User: The target is a YCII-related domain-containing protein.

Target sequence: MKYVILIHSNPQPWGHPTGDYLAEYQDLTQEQRDAIDSDFEKLLGQMQERGELLGGEALGDPTSSKLYNWSSGEATSNDGPYAESNEHLAGFFTIDVESQDRAEEVAAGFAGPGETVELRPIMG

Starting binder sequence: SLRDHQLRRIMMAFKVLAELLKRWIAEGRRNGSLTEEEIRELEEQLARAQEQIAAIEEELRRNQ

Computed backbone of the complex, before any changes:
């Protein structure tokens, strides 16, 4: 079963959370930070063993993006990022897993401090 | 920093992807299950993953 893991981040500054979210990370003990890292390393080891990671891309700064809209019979462009979102796509990974429960487990493990992770099934 | 933590997580995932791509290329060559074009496409994807790792490593170095 194939899914995309979409990693969204706050655009100001790029890759950093809001002040509240940053403050929450700073309040973690070193033990809590080490546990987050250890849990993710364990997840990635399982994914490597199972062959669950298919591809991905890390994206550049959303302030460097362009937006194109079809309007009045033509495409017009504006500077990005997409204004209707408070978070912007930082990157994505495609996965192939045995079940939806496993996909949810993987997505939860990818959700780190300062990020919102979206799990979406791939059509097909 | 939080940004550095995020970058390390992403880099670790790309390292896993690179290892999987190496395995699939080697298996596809060994058992003939992949065409030369399919192998070339996987090799391009592997090179891309390695470029992402290098870009993240450089950003982490600059953040020190």
């Amino acid at each position: 079963m194939k899914y995309v893991i979409l990693i969204h981040s706050n655009p100001q500054p790029w890759g950093h959370p809001t002040g509240d979210y940053l403050a929450e990370y700073q309040d973690l003990t070193q033990e809590q930070r080490d546990a987050i890292d250890s849990d993710f390393e364990k997840l990635l080891g399982q994914m490597q063993e199972r062959g669950e990671l298919l591809g991905g891309e890390a994206l550049g700064d959303p302030t460097s993006s362009k937006l194109y809209n079809w309007s009045s019979g033509e495409a017009t462009s504006n500077d990005g990022p997409y204004a209707e979102s408070n978070e912007h796509l930082a990157g994505f990974f495609t996965i192939d897993v045995e079940s939806q429960d496993r996909a949810e487990e993987v997505a939860a493990g990818f959700a780190g401090p300062g990020e919102t992770v979206e799990l979406r099934p791939i059509m097909g | 920093s939080l940004r550095d933590h995020q970058l390390r997580r992403i880099m670790m995932a790309f390292k896993v992807l690179a290892e999987l791509l190496k395995r699939w290329i080697a298996e596809g060559r060994r058992n003939g299950s992949l065409t030369e074009e399919e192998i070339r496409e996987l090799e391009e994807q592997l090179a891309r993953a390695q470029e992402q790792i290098a870009a993240i490593e450089e950003e982490l170095r600059r953040n020190q």

Advisor: Every structure and binding outcome here is a computed prediction, not a measurement.

User: In the binder's first helix, F14 rests against target G56, E57, A58 and F93. What does F14A do?

Advisor: It gives a large predicted loss, so the starting design remains the parent, the one that mutations build on. The candidate has no reliable placement on the target, probably because a methyl group leaves too much of the ring's space empty.

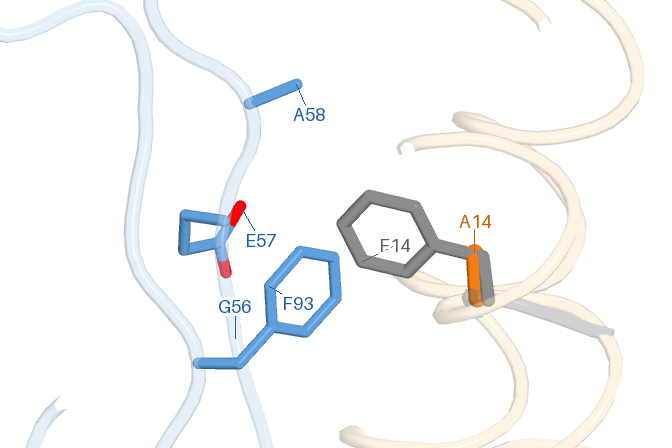
F14A overlaid on the parent's pose near target G56, E57, A58 and F93, with the old side chain gray, the new one orange and target residues blue. Dashes in these pictures mark polar contacts in a single prediction; the text goes by what most predictions agree on, which may be fewer bonds.

User: Binder Q6 hydrogen-bonds to the backbone of target P113 and touches E115. What about Q6R?

Advisor: Computed binding is about the same, and the parent stays. Arginine still touches target E115 but bonds to the backbone of G15 instead. One backbone bond may be substituting for the other.

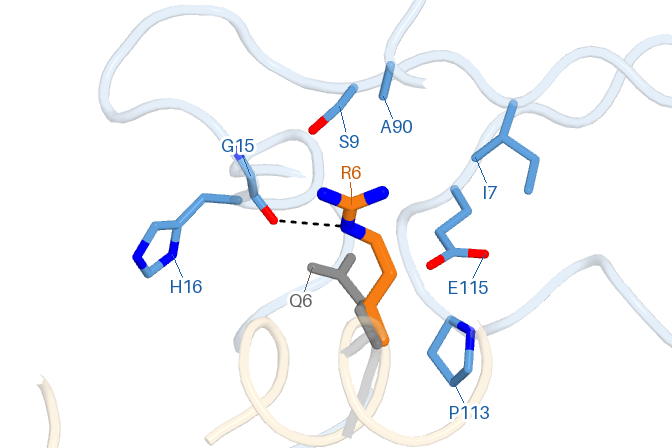
Q6R with target G15, P113 and E115.

User: Near the binder's N-terminus, L2 contacts target P17, L22, Y25 and P113. How does L2M fare?

Advisor: The predicted effect is neutral, so leucine stays. Methionine retains only the contact with target Y25, which suggests that the others contribute little.

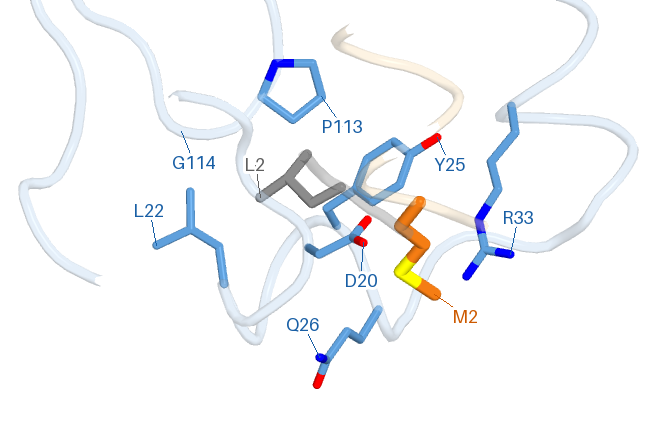
L2M with target L22, Y25 and P113.

User: I10, in the binder's first helix, only grazes target A58, F93 and E115. What happens with I10M?

Advisor: This is a predicted gain, and the candidate becomes the parent. Methionine settles against target A58. Its flexible, nonpolar chain may fit better in this design, though so modest a contact change is not a full explanation.

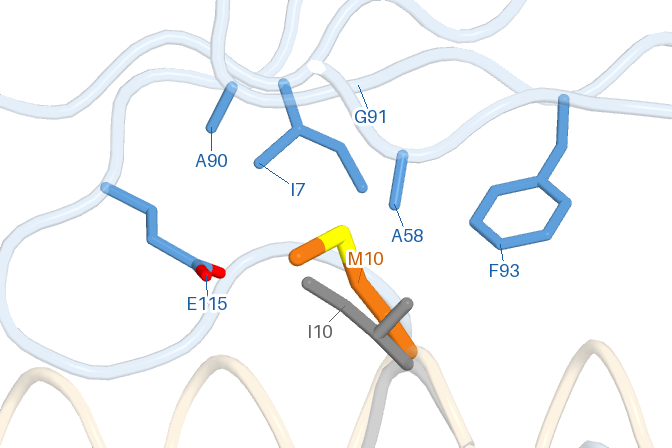
I10M with target A58, F93 and E115.

User: Binder A13 sits against target F93 and F110. What is the prediction for A13E?

Advisor: Computed binding goes down sharply, and the mutation is dropped. No dependable bound arrangement emerges. Glutamate likely crowds the two aromatic rings while burying a charge in nonpolar surroundings.

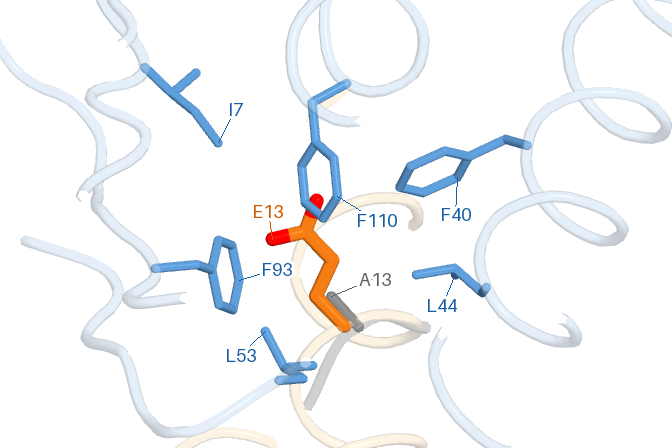
A13E overlaid on the parent's pose near target F93 and F110.

User: Next door, binder M12 lies along F40, E41 and L44 of a target helix. And M12V?

Advisor: It is predicted to impair binding severely, so methionine stays. The binder's position becomes uncertain. Valine may be too short to reach across that surface, and its branching near the backbone also suits a helix less well.

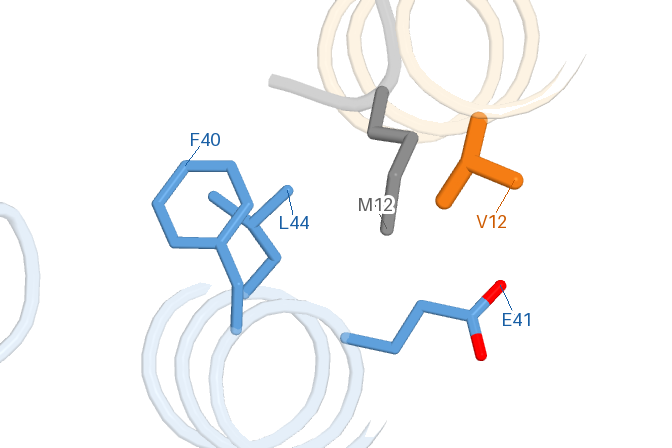
M12V with target F40, E41 and L44.

User: Binder F14 still meets target G56, E57, A58 and F93. What does F14L give?

Advisor: Computed binding goes up, making I10M+F14L the parent. Leucine keeps only the contact with target F93. Elsewhere, binder W24 regains a contact with target L54, and binder Q45 a hydrogen bond to that residue's backbone, both present in the starting design. Given the alanine result, this position seems to need nonpolar bulk, and leucine may supply it while letting the helices sit more comfortably.

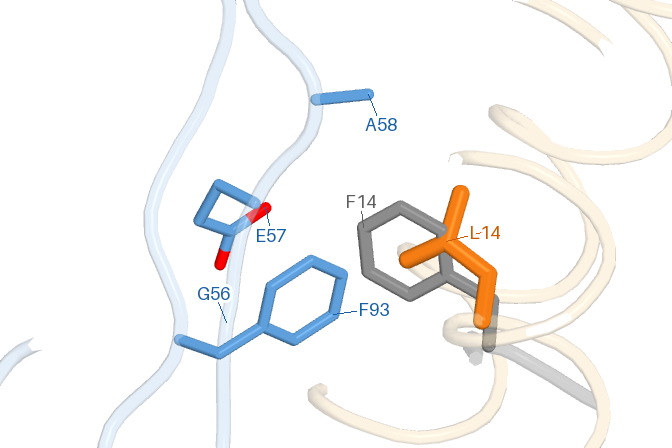
F14L with target G56, E57, A58 and F93.

User: Q45 makes that bond to the target's L54 backbone from the binder's second helix. How about Q45L?

Advisor: The predicted effect is strongly negative, and the parent is unchanged. The candidate cannot be placed with confidence. Leucine's side chain cannot hydrogen-bond, so it may cover a polar backbone group without offering it a partner.

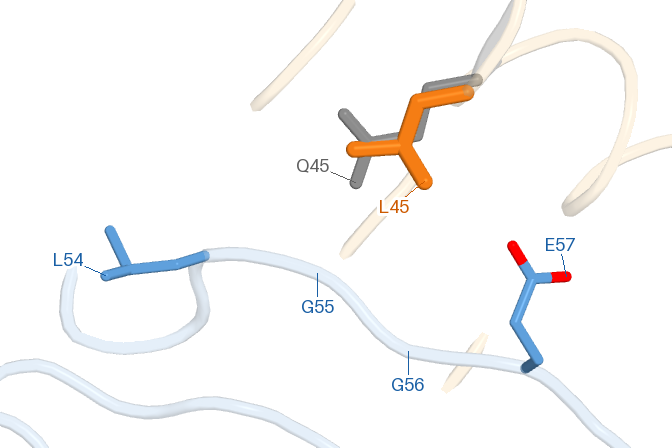
Q45L overlaid on the parent's pose near target L54, G55, G56 and E57.

User: Binder R9 leans on target F40 and hydrogen-bonds to the backbones of G109 and F110. What follows from R9H?

Advisor: A large predicted loss follows, so arginine stays. There is no trustworthy pose to inspect. Histidine is shorter and mostly uncharged, so it probably cannot replace arginine's bonds to the carbonyls at the end of that target helix.

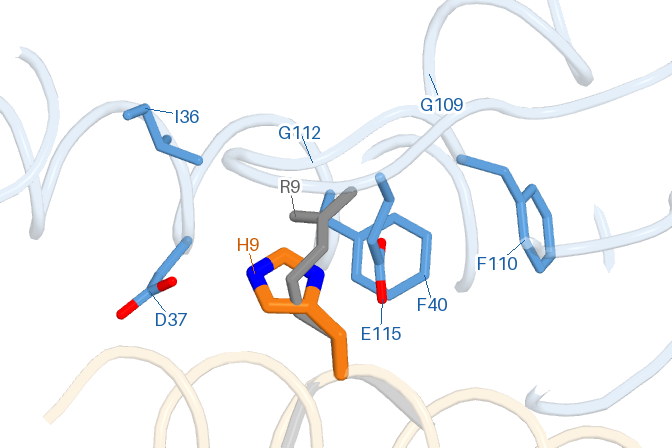
R9H overlaid on the parent's pose near target F40, G109 and F110.

User: In this parent, binder Q6 bonds to the backbones of target P113 and G114 and touches E115. What about Q6V?

Advisor: It is computed to be unfavorable and is not kept. Valine touches target E115 but makes neither bond, and binder H5 loses its hydrogen bond to target D37. Binder L2 gains a contact with target G114, and binder R9 a salt bridge with target E115, but these apparently do not make up for the missing bonds.

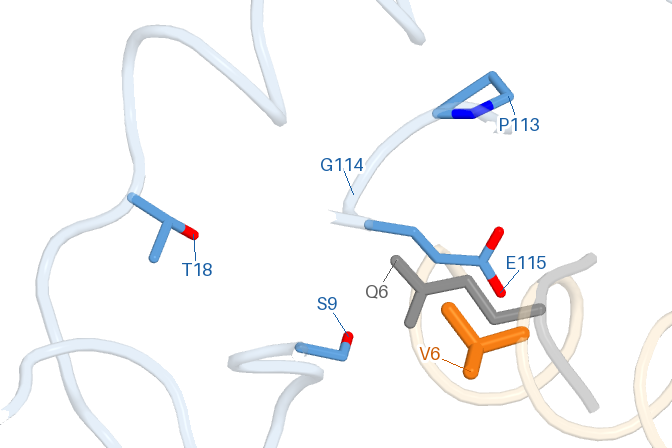
Q6V with target P113, G114 and E115.

User: Late in the binder's first helix, R23 just brushes target Q48. Does R23M matter?

Advisor: Predicted binding is essentially unchanged, and the parent stays. Methionine makes no lasting contact with the target, so this position probably adds little to the interface.

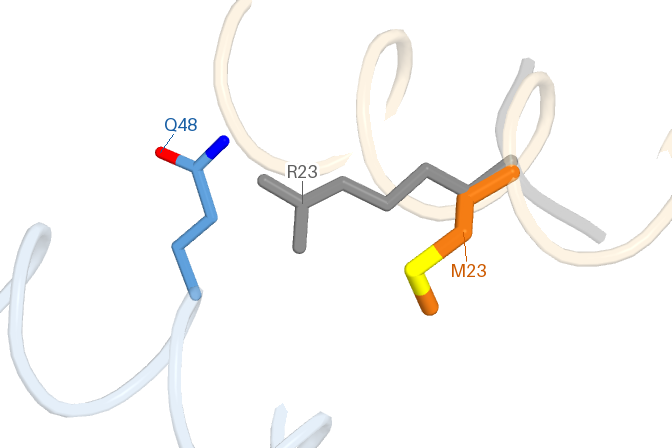
R23M with target Q48.

User: Back at binder A13, against target F93 and F110, what does A13S do?

Advisor: It is computed to be highly unfavorable, so alanine stays. The candidate has no well-defined bound position. Serine is only a little larger, which suggests that polarity itself is a problem here: like glutamate, it brings an oxygen that would give up water to sit against nonpolar rings.

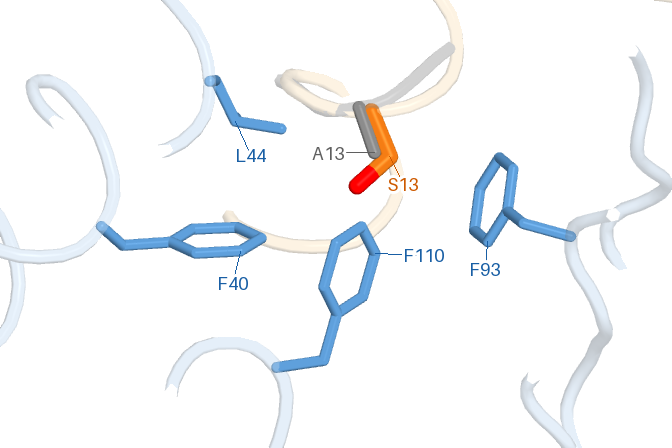
A13S overlaid on the parent's pose near target F40, L44, F93 and F110.

User: Binder M10 now contacts both A58 and F93 on the target. How does M10V compare?

Advisor: Computed binding goes down steeply, and the candidate is set aside. Valine only skims those two target residues, so it is probably too short to fill the space.

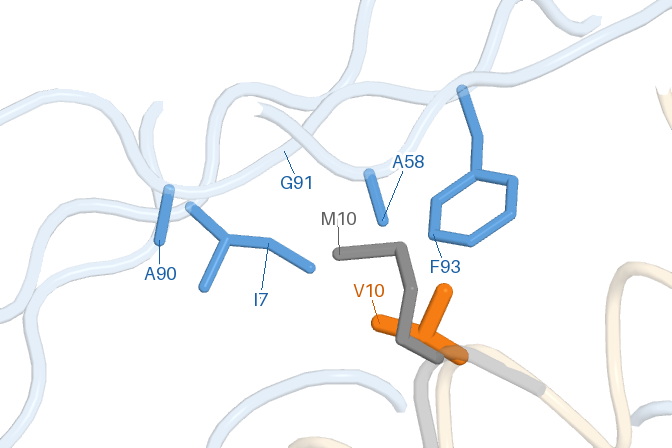
M10V with target A58 and F93.

User: Toward the end of the binder's first helix, W24 rests on target L54. What happens with W24R?

Advisor: It is predicted to improve binding, and I10M+F14L+W24R becomes the parent. Arginine hydrogen-bonds to the backbones of target G51 and L53, where a long, flexible donor may be more useful than a bulky ring. Binder Q45 loses its bond to target L54, which suggests that the earlier Q45L loss involves more than that bond alone.

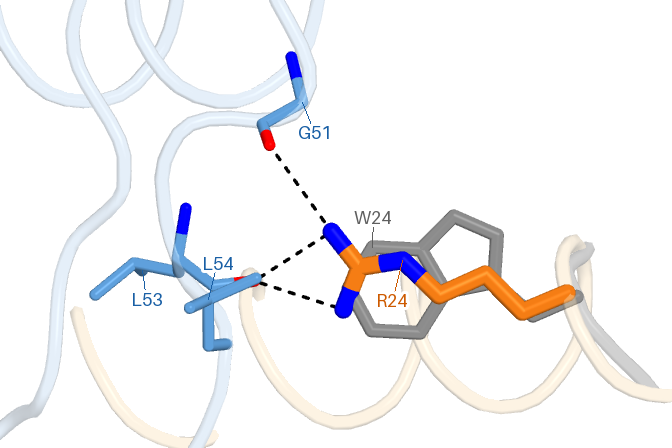
W24R with target G51, L53 and L54.

User: E37, in the binder's second helix, has no persistent contact with the target. And E37A?

Advisor: Computed binding holds roughly level, so the mutation is not carried forward. Alanine does not engage the target either. A salt bridge appears between binder R9 and target E115, with no evident link to this distant change.

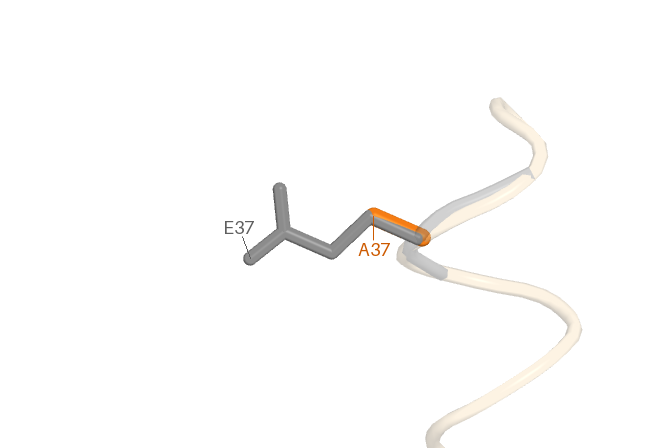
E37A, with no target residue near enough to draw.

User: With binder M10 still against target A58 and F93, what does M10R give?

Advisor: The predicted loss is large, and the parent stays. No convincing complex is modelled. Arginine has ample length, but its charged tip is likely costly to bury on this nonpolar patch.

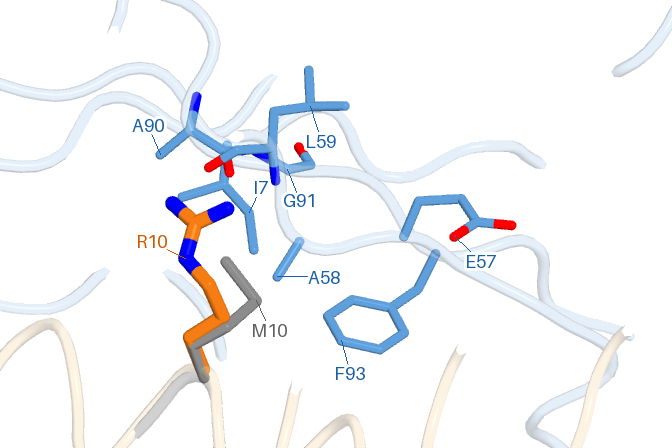
M10R overlaid on the parent's pose near target I7, A58, A90 and F93.

User: From the same contacts with target A58 and F93, what about M10I, which restores the starting residue?

Advisor: There is little predicted change, so methionine stays. Isoleucine contacts target A58 and A90, and binder Q45 recovers its bond to the target's L54 backbone. Methionine's earlier advantage seems to depend on context: with F14L+W24R present, isoleucine serves about as well.

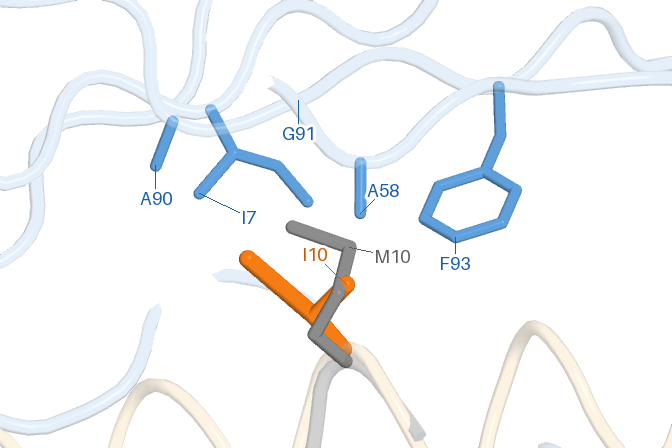
M10I with target A58, A90 and F93.

User: Binder Q6 currently bonds to the backbone of target P113 and touches E115. How does Q6F fare?

Advisor: The predicted effect is negative, so glutamine stays. Phenylalanine lies against target A90 and E115 without the backbone bond, while binder Q45 regains its bond to target L54. Since arginine is tolerated here and valine is not, the position appears to favor a hydrogen-bond donor.

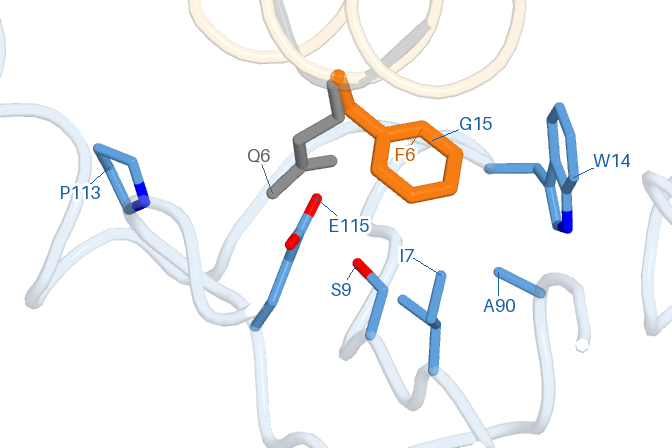
Q6F with target A90, P113 and E115.

User: Which design comes out best overall?

Advisor: I10M+F14L+W24R does, with a large predicted gain over the start and a confidently modelled interface.

Final binder sequence: SLRDHQLRRMMMALKVLAELLKRRIAEGRRNGSLTEEEIRELEEQLARAQEQIAAIEEELRRNQ

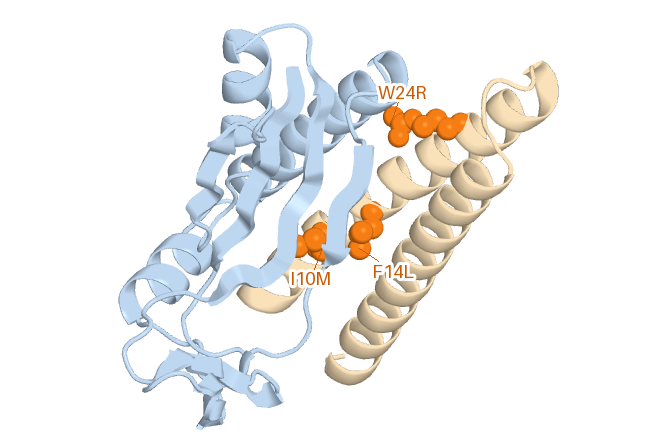
The whole final complex, with the target pale blue, the binder pale orange and the side chains changed by I10M+F14L+W24R as orange spheres.

User: What does this target want from a binder?

Advisor: The predictions favor a helix with a nonpolar middle and hydrogen-bond donors toward both ends. In the middle, binder position 13 suits a small, nonpolar alanine against target F93 and F110. Binder position 12 suits methionine's reach along target F40, E41 and L44. Near target A58 and F93, binder position 10 takes methionine or, in the final context, isoleucine, while position 14 prefers leucine to phenylalanine despite touching less of the target.

The donors mainly address the target's backbone: binder Q6 reaches target P113, binder R9 reaches target G109 and F110, and binder R24 reaches target G51 and L53. Binder H5, V16, L17, L20, R48 and Q52 also line the modelled interface, but no candidate tests them. The substitutions at binder positions 2, 23 and 37 make little predicted difference.

The predictions disfavor shrinking the binder's nonpolar contacts (M10V, M12V, F14A), putting polar or charged groups among them (M10R, A13E, A13S), and replacing backbone-facing donors with shorter or nonpolar side chains (Q6V, Q6F, R9H, Q45L).